Shaping an antibody against ferrous iron transport protein A

A proline flanked by methionine and glycine stood out in a loop of ferrous iron transport protein A from Fervidicoccus, offering an antibody Fv a small nonpolar knob to grip. All structures and binding outcomes described here were computed, and none came from an assay.

Target sequence: MKKLSEVAEGELVNVIEINGGDGLKQKLFRLGIMPGTEIKVIRNSIGPIIAEVRGVQIAIGRGMASKIIVIEKESFKKGMGDSKDYLSR

Starting Fv: VH: EVQLVESGGGVVQPGGSLRLSCVASGFTFRRYMFNWVRQAPGKGLEWVAFVSFVGRMKYYAESVRGRFTISRDDSKNTVFLQMDSLRPEDTAIYYCAKNRGTYESSSFNYALAHWGQGTLVTVSS VL: QSALTQPASVSGSPGQSITISCTGTSSDVGRLNYVSWYRQHPGEAPKAIIFDVSKRPSGISNRFSGSKFGNTASLTISGLQAEDEADYYCAALSFPPFGLFGGGTKVTVL

This is the structural model for those sequences.
Amino acid sequence: MKKLSEVAEGELVNVIEINGGDGLKQKLFRLGIMPGTEIKVIRNSIGPIIAEVRGVQIAIGRGMASKIIVIEKESFKKGMGDSKDYLSR
Amino acid sequence: EVQLVESGGGVVQPGGSLRLSCVASGFTFRRYMFNWVRQAPGKGLEWVAFVSFVGRMKYYAESVRGRFTISRDDSKNTVFLQMDSLRPEDTAIYYCAKNRGTYESSSFNYALAHWGQGTLVTVSS
Amino acid sequence: QSALTQPASVSGSPGQSITISCTGTSSDVGRLNYVSWYRQHPGEAPKAIIFDVSKRPSGISNRFSGSKFGNTASLTISGLQAEDEADYYCAALSFPPFGLFGGGTKVTVL
Repeated sequence: MKKLSEVAEGELVNVIEINGGDGLKQKLFRLGIMPGTEIKVIRNSIGPIIAEVRGVQIAIGRGMASKIIVIEKESFKKGMGDSKDYLSR
Repeated sequence: EVQLVESGGGVVQPGGSLRLSCVASGFTFRRYMFNWVRQAPGKGLEWVAFVSFVGRMKYYAESVRGRFTISRDDSKNTVFLQMDSLRPEDTAIYYCAKNRGTYESSSFNYALAHWGQGTLVTVSS
Repeated sequence: QSALTQPASVSGSPGQSITISCTGTSSDVGRLNYVSWYRQHPGEAPKAIIFDVSKRPSGISNRFSGSKFGNTASLTISGLQAEDEADYYCAALSFPPFGLFGGGTKVTVL
């Protein structure tokens, strides 16, 4: 398990837990993020985390991302797990 | 075969307590989230409580918040509902329900995929 | 607090199609992307018939279909049969509580 803020670009993860108060949980719920949500990390460098949730890209502040506990998903296509050219569009 | 078997229902006076158990089999218990749903006689379904994969995130219907506690014991494949300060309006059949998919599955969602047959709780003077 | 609104009853004749609506009343129930539908025959536990708005669990007839538009999800039963006579509930996520049910719709087959 790791924080969403620590997930490498291109990785698929599932939300296990949100480590914060009800205000944070409500904000994340409005973004479609709660236990069981699948997230694809599109960009993770200096600014906000750019994540894809159910086909919609959203920006998640690093403070919030550090409170989202995730687990990495099994790769469905070996040899495409680091498809950076496919994911960098 | 997925099975959820509730027990611990019964008749209790207002202000009393009960502890419901839901014993699970036929799947890897620790990989799923669980819920309690109740149905008063002749009424609709009410979502009562929810417990996350690791058991730390818990949510409750406003009507039971502060009185009911959901928990899970992965070593016993069991979900619990501790019900304190029971009221006549808590009278219902209580169902245990498992969410669809695991935290590792691409088919996961929040639907209640499997239900037990329920246990009756009656709160009356 | 926001609720899911369903008609109290819907009826149809054998072979017809019927539709049950499920309407959210606020942005907090706008998570209709996770809408699920449950059928309950008298004396039985509910059974999931639609999840994730429009997907059918294994073993559920393709006569059952789900959709959404705006704040309204719909369950359609085509080719109505006697065994479809039951109570039907929609459910969606809301914060808090984590899940909400609609009030239920009694389907009567005439």

Numbering runs sequentially along each chain, with no antibody scheme. HC and LC mark the binder's heavy and light chains, and residues without either label belong to the target. Each variant was made from, and compared with, the best design so far, called the template.

The first variant changed HC valine 54 to arginine in CDR-H2 and HC threonine 102 to isoleucine in CDR-H3. The valine had rested on Ile16 and Glu17, in a target strand, while the threonine had no steady partner. In the model, the pair made the binder stickier toward the target, and it became the template. The arginine reached Met1 and formed a salt bridge with Glu17, and the isoleucine met Asn14 and Phe76. Charge pairing and added nonpolar surface probably outweighed the contacts that HC Tyr103 gave up as the binder shifted.

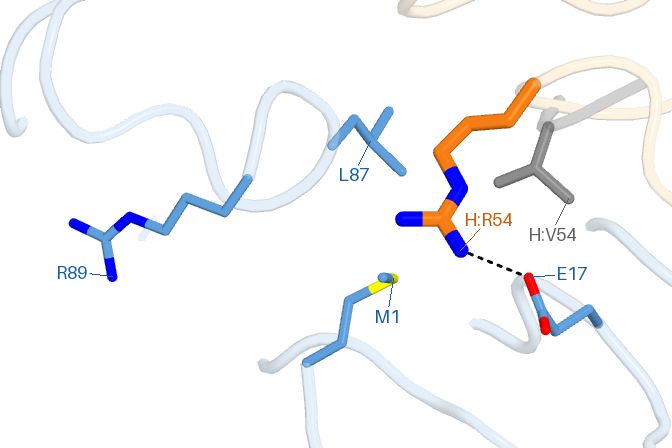
HC valine 54 (gray, overlaid on the new pose) to arginine (orange), with target Met1, Glu17, Leu87 and Arg89 in blue. Throughout, dashed lines are the polar contacts of just the one model drawn; a bond that most other predictions lack is treated as absent in the text.

Next came HC arginine 31 to glycine, LC aspartate 28 to glycine and LC phenylalanine 98 to tryptophan. The arginine had grazed Asp82, and the others had no lasting contact. The predicted strength of binding grew, and all three were carried forward. From CDR-L3, the tryptophan lay against Met34 and Pro35, the proline of the knob. Its larger ring plausibly filled a gap, although the glycines, which held nothing, may have contributed indirectly.

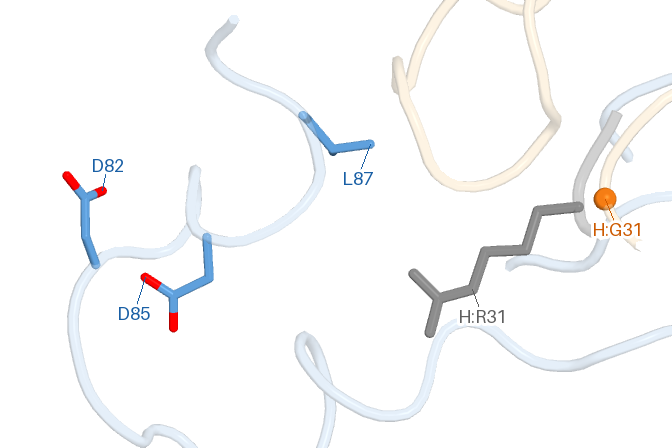
HC arginine 31 to glycine, with target Asp82, Asp85 and Leu87.

HC isoleucine 102 to glycine was paired with LC phenylalanine 95 to leucine. The isoleucine had touched Asn14, and the phenylalanine Phe29 and Met34. The computed outcome was a large loss of binding. Glycine reached nothing, leucine kept only Phe29, and the displaced binder lost the HC Arg54 salt bridge and the hydrogen bonds from HC Tyr110 to Thr37. Trimming both side chains may have unseated the interface.

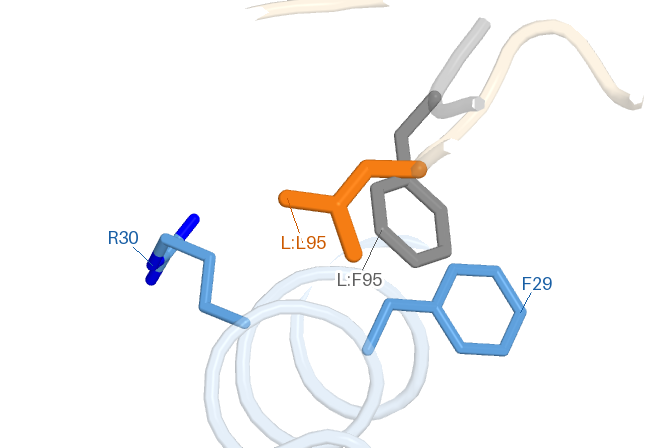
LC phenylalanine 95 to leucine, overlaid on the new pose, with target Phe29 and Arg30.

HC arginine 54 to histidine and HC phenylalanine 108 to serine replaced a salt-bridge partner of Glu17 and a ring lying over Gly36. Together they left the modelled binder less sticky. Histidine stayed against Met1, Ile16 and Glu17 and made a backbone hydrogen bond, but neither it nor HC Arg56 formed a salt bridge, and serine fell short of Gly36. Either the lost charge pairing or the lost ring could have been responsible.

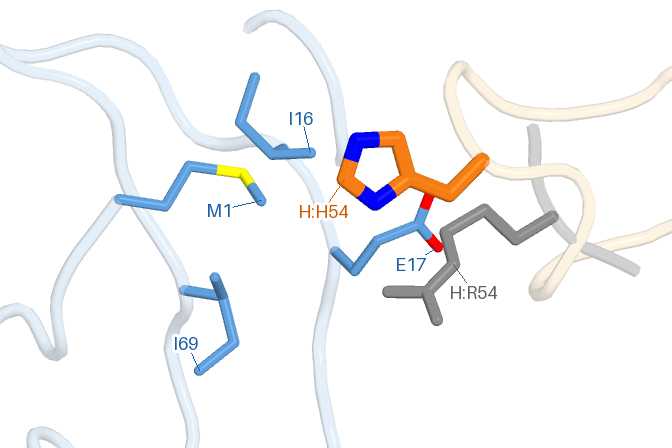
HC arginine 54 to histidine, with target Met1, Ile16, Glu17 and Ile69.

Another variant combined HC serine 52 to asparagine, HC serine 105 to leucine and HC tyrosine 110 to threonine. HC Ser52 had sat against Pro35, HC Ser105 had been free, and the tyrosine had covered Met34 and Pro35 while hydrogen bonding to Pro35 and Thr37. Predicted binding strength shrank sharply. Asparagine bonded to the Ile16 backbone and leucine brushed Lys73, but threonine kept none of the tyrosine's contacts. Its short reach was the likeliest cause, though it was not tested alone.

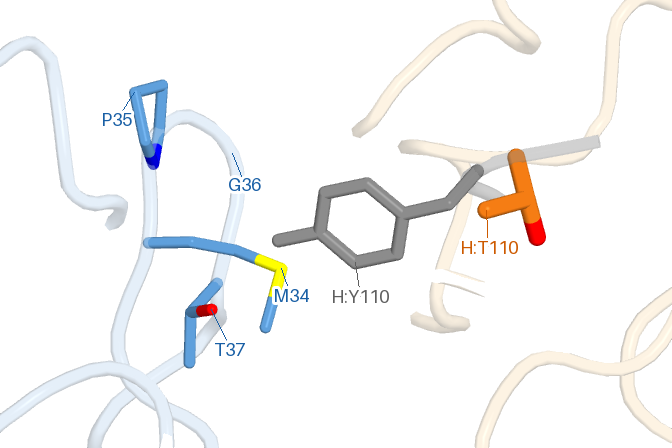
HC tyrosine 110 to threonine, with target Met34, Pro35, Gly36 and Thr37.

Within CDR-H2, HC arginine 54 to glycine accompanied HC methionine 57 to asparagine. The arginine had paired with Glu17, and the methionine had spanned Glu17, Ile18, Lys25, Phe29 and Pro35. The predicted outcome was a loss of binding. Both new residues bonded to Glu17 through their backbones, and asparagine also bonded to the Ile18 backbone, but this apparently did not repay the lost charge and packing.

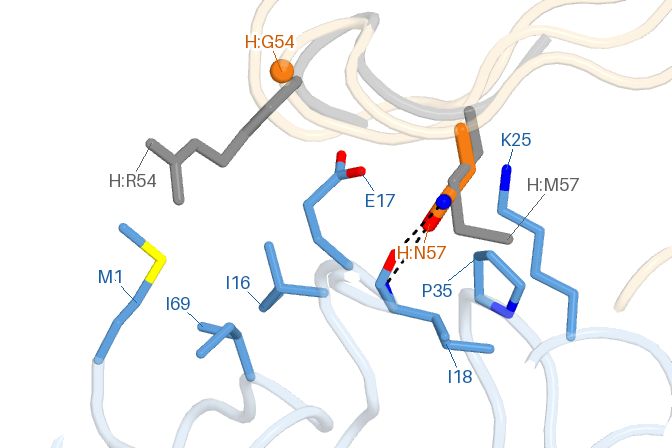
HC methionine 57 to asparagine and HC arginine 54 to glycine, with target residues including Glu17, Ile18 and Pro35.

HC serine 52 to lysine and LC tyrosine 34 to leucine altered a neighbour of Pro35 and a CDR-L1 ring that hydrogen bonded to target Arg54. The mutations rendered the binder far less sticky in the prediction. No reliable placement on the target emerged, so new contacts could not be read. A long, charged lysine may simply not have fitted beside the proline.

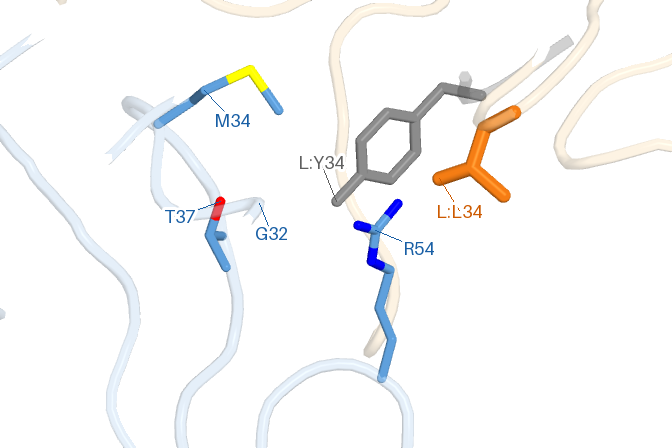
LC tyrosine 34 to leucine, overlaid on the template's pose, with target Gly32, Met34, Thr37 and Arg54.

HC serine 52 to glycine was then tried with LC tryptophan 98 to phenylalanine. Both old residues had touched Pro35, and the tryptophan Met34 as well. For this variant, computed binding strength fell. Glycine lost the proline, while phenylalanine still reached both partners with a smaller ring, suggesting a looser fit around the knob.

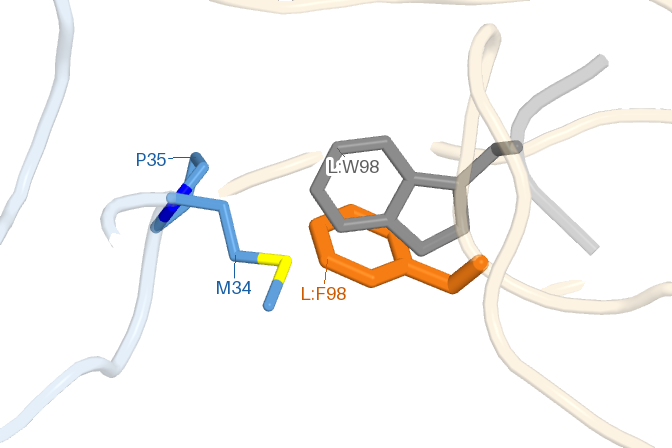
LC tryptophan 98 to phenylalanine, overlaid on the new pose, with target Met34 and Pro35.

In CDR-L1, LC glycine 30 to isoleucine and LC asparagine 33 to aspartate changed residues with no stable hold on the target. The modelled outcome was a gain in binding, and both entered the template. Isoleucine remained unengaged, but the aspartate's backbone bonded to target Arg54. As the binder resettled, LC Arg31 engaged Phe29 and HC Phe50 met Pro35. A reshaped loop and negative charge near the target arginine could both have helped.

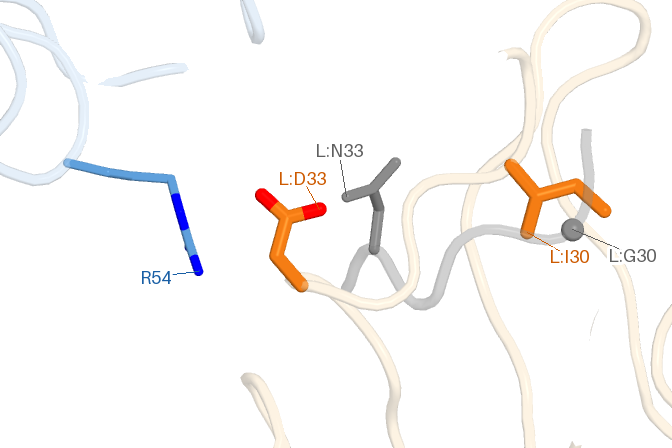
LC asparagine 33 to aspartate and LC glycine 30 to isoleucine, with target Arg54.

HC arginine 54 to histidine returned alongside LC aspartate 52 to tyrosine in CDR-L2. The old residues had formed salt bridges with Glu17 and target Arg54, respectively. This made the binder less sticky in the model. Histidine again offered packing and a backbone hydrogen bond, tyrosine only skimmed target Arg54, and LC Asp33 lost its bond to that residue. Removing charge pairs on both chains probably explained the decline.

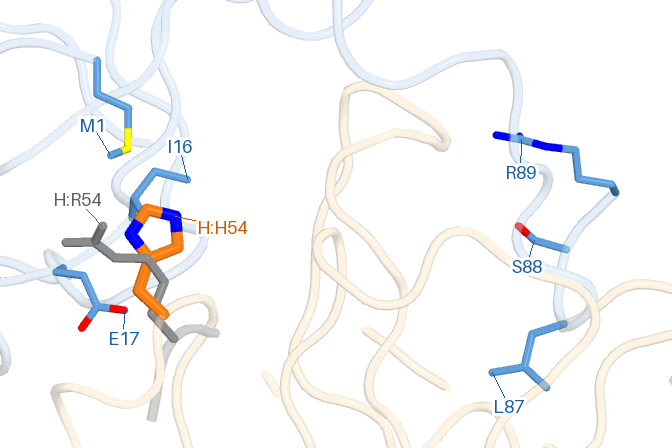
HC arginine 54 to histidine, with target residues including Met1, Ile16 and Glu17.

HC methionine 57 to asparagine was next combined with HC glutamate 104 to aspartate. The methionine had lain against Glu17, Ile18, Lys25 and Pro35, and the glutamate had been free. Predicted binding strength persisted at about the same level, and the template stayed. Asparagine kept Glu17 and Pro35 and bonded to the Ile18 backbone. That tolerance pointed to HC Gly54 as the earlier liability, although here the HC Arg54 salt bridge vanished without evident cost.

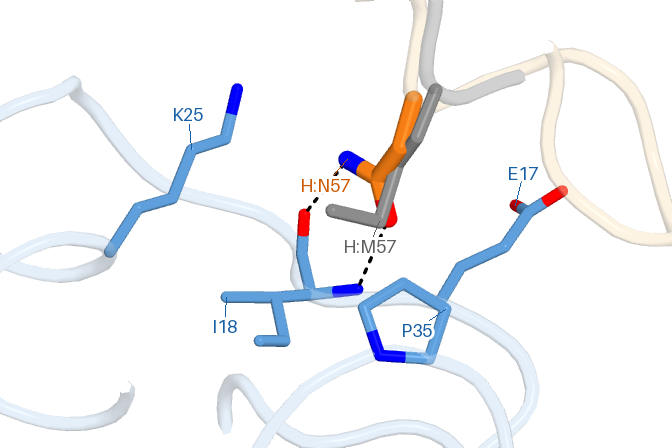
HC methionine 57 to asparagine, with target Glu17, Ile18, Lys25 and Pro35.

HC glycine 55 to glutamine came with LC arginine 31 to tyrosine. The glycine had no partner, whereas the arginine had leaned on Phe29 and bonded to the backbone of Phe29 and Arg30 in a target helix. The computed outcome was weaker binding. Tyrosine reproduced those contacts and glutamine made none. Some packing on Ile16 and Met34 disappeared elsewhere, but the contacts gave no clear explanation.

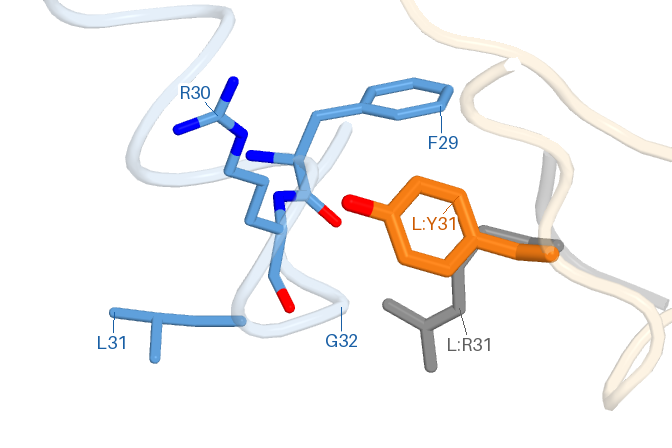
LC arginine 31 to tyrosine, with target Phe29, Arg30, Leu31 and Gly32.

HC glycine 31 to aspartate, HC phenylalanine 50 to lysine and LC aspartate 52 to proline were made together. The glycine had been free, the phenylalanine had touched Pro35, and the aspartate had paired with target Arg54. They left the modelled binder much less sticky. None of the replacements held the target, and HC Phe53 slipped off Pro35 as the binder moved. Swapping a ring by the knob for a charge, while deleting a salt bridge, was probably too disruptive.

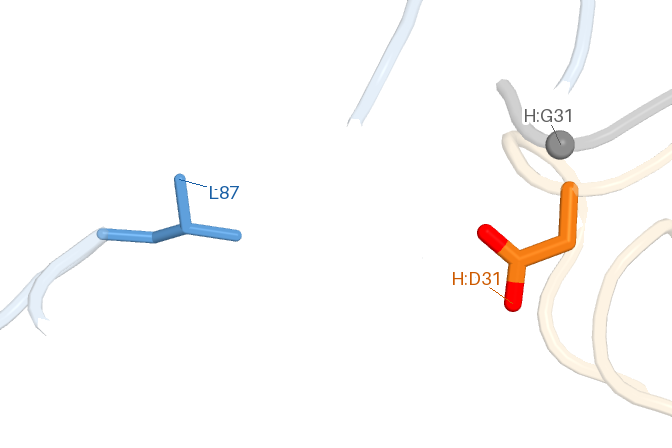
HC glycine 31 to aspartate, with target Leu87.

HC glutamate 104 to aspartate reappeared with LC proline 97 to glutamate, both at positions without steady contact. For this variant, predicted binding strength grew, and it became the template. Neither new residue engaged the target. HC Tyr110 gained Gly36, while HC Ile102 lost Phe76 and LC Leu93 lost Met34, an exchange that did not explain the improvement.

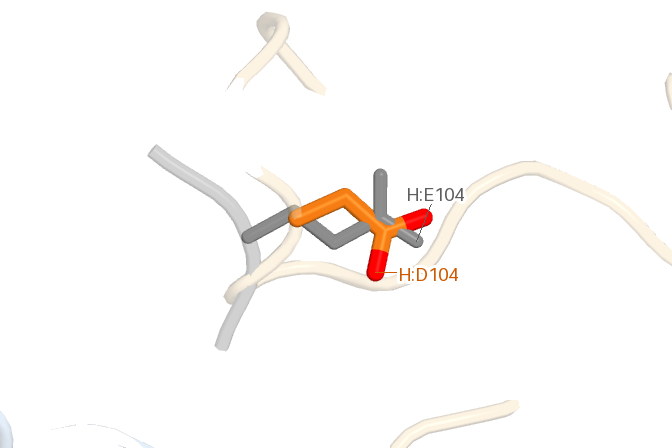
HC glutamate 104 to aspartate, with no target residue near enough to be drawn.

HC arginine 54 to valine was joined by LC leucine 93 to proline and LC tryptophan 98 to phenylalanine. The arginine had held Met1, Ile16 and Glu17, the leucine Phe29, and the tryptophan Met34 and Pro35. The predicted outcome was a loss of binding. The new proline met Phe29 and Met34, and LC Asp33 gained a salt bridge to target Arg54, but valine and phenylalanine scarcely reached their partners. Both reversions probably cost useful reach.

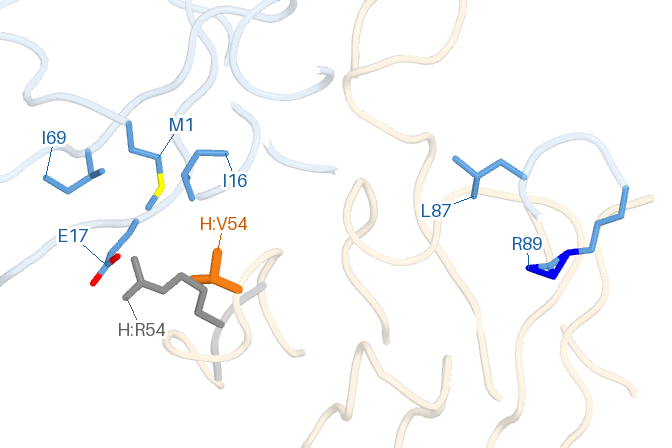
HC arginine 54 to valine, with target residues including Met1, Ile16 and Glu17.

HC tyrosine 103 to histidine was tested with LC tyrosine 34 to leucine. The former ring had rested on Ile71, Phe76, Tyr86 and Leu87, and the latter had contacted Gly32, Met34 and target Arg54. The modelled binder was scarcely more or less sticky, and the template was retained. Histidine merely brushed Gly81, leucine kept target Arg54, and LC Leu93 regained Met34. Both rings thus seemed dispensable, which implicated HC Lys52 in the earlier variant carrying this leucine.

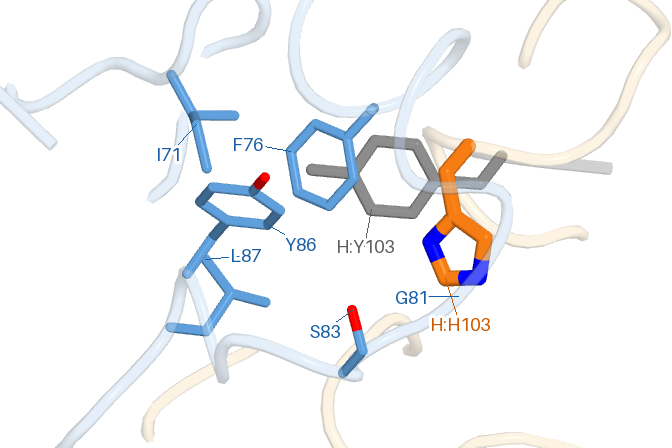
HC tyrosine 103 to histidine, with target residues including Ile71, Phe76, Gly81 and Tyr86.

LC aspartate 52 to glutamate and LC serine 94 to leucine changed the salt-bridge partner of target Arg54 and a residue that grazed Phe29. Computed binding strength dropped steeply. Glutamate hardly met target Arg54, leucine only skimmed Met34, and the shifted binder traded its Glu17 salt bridges for hydrogen bonds. Keeping the negative charge was evidently insufficient, and either longer side chain may have upset the fit.

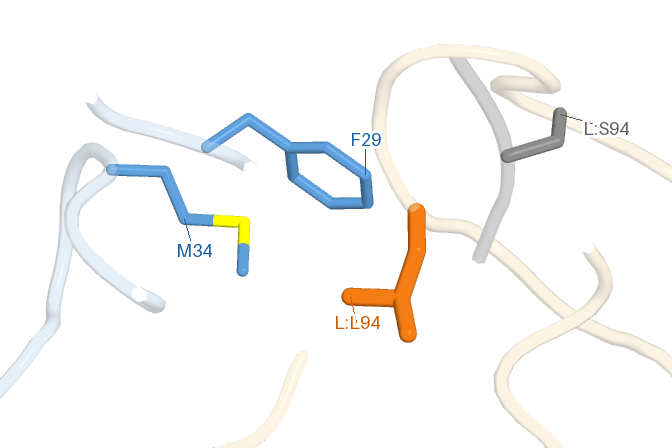
LC serine 94 to leucine, overlaid on the new pose, with target Phe29 and Met34.

In CDR-H3, HC tyrosine 103 to leucine accompanied HC tyrosine 110 to arginine. The first had covered the patch around Phe76, and the second had gripped the loop from Met34 to Thr37. The predicted outcome was a large loss of binding. In a shifted complex, leucine found Lys73, Phe76 and Lys77, while arginine retained only Met34 packing and a bond to the Pro35 backbone. Since HC position 103 had tolerated histidine, losing HC Tyr110 was the likelier cause.

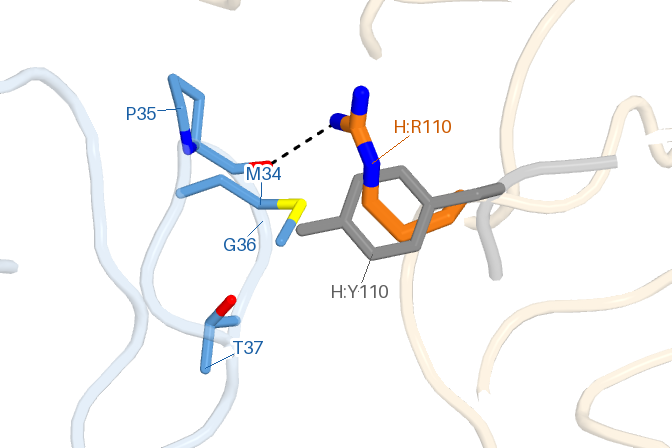
HC tyrosine 110 to arginine, with target Met34, Pro35, Gly36 and Thr37.

The best design overall carried HC Gly31, HC Arg54, HC Ile102 and HC Asp104, together with LC Gly28, LC Ile30, LC Asp33, LC Glu97 and LC Trp98. It was predicted to bind far better than the starting Fv, with a confidently modelled interface.

Final Fv: VH: EVQLVESGGGVVQPGGSLRLSCVASGFTFRGYMFNWVRQAPGKGLEWVAFVSFRGRMKYYAESVRGRFTISRDDSKNTVFLQMDSLRPEDTAIYYCAKNRGIYDSSSFNYALAHWGQGTLVTVSS VL: QSALTQPASVSGSPGQSITISCTGTSSGVIRLDYVSWYRQHPGEAPKAIIFDVSKRPSGISNRFSGSKFGNTASLTISGLQAEDEADYYCAALSFPEWGLFGGGTKVTVL

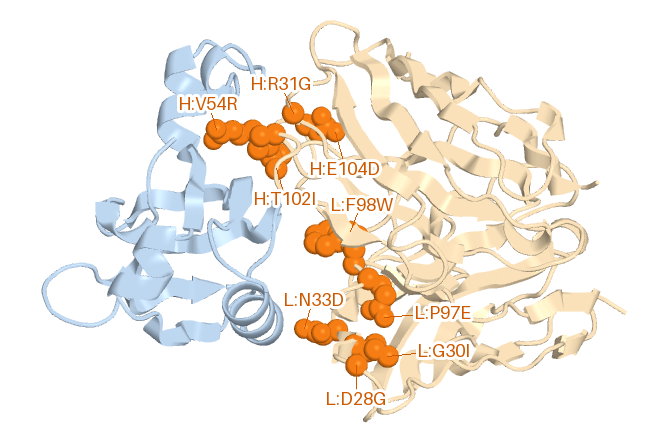
The final complex, with the target pale blue, the binder pale orange and side chains that differ from the start as orange spheres.

Because mutations always came in groups, the lessons for single positions remained inferences. Above all, the predictions favored an aromatic enclosure around Met34 and Pro35, built from HC Phe50, HC Phe53, LC Trp98 and HC Tyr110, whose ability to both pack and hydrogen bond suited that loop. A small serine fitted beside the proline at HC position 52. On the flanks they favored complementary charges, with HC Arg54 and HC Arg56 facing Glu17 and a short aspartate at LC position 52 facing target Arg54, while LC Phe95 and LC Arg31 held the helix at Phe29.

HC positions 57 and 103 and LC position 34 appeared more forgiving. Predicted binding was best served by keeping the large rings around the proline, leaving lysines out of that enclosure, and not trading the flanking salt bridges for backbone hydrogen bonds.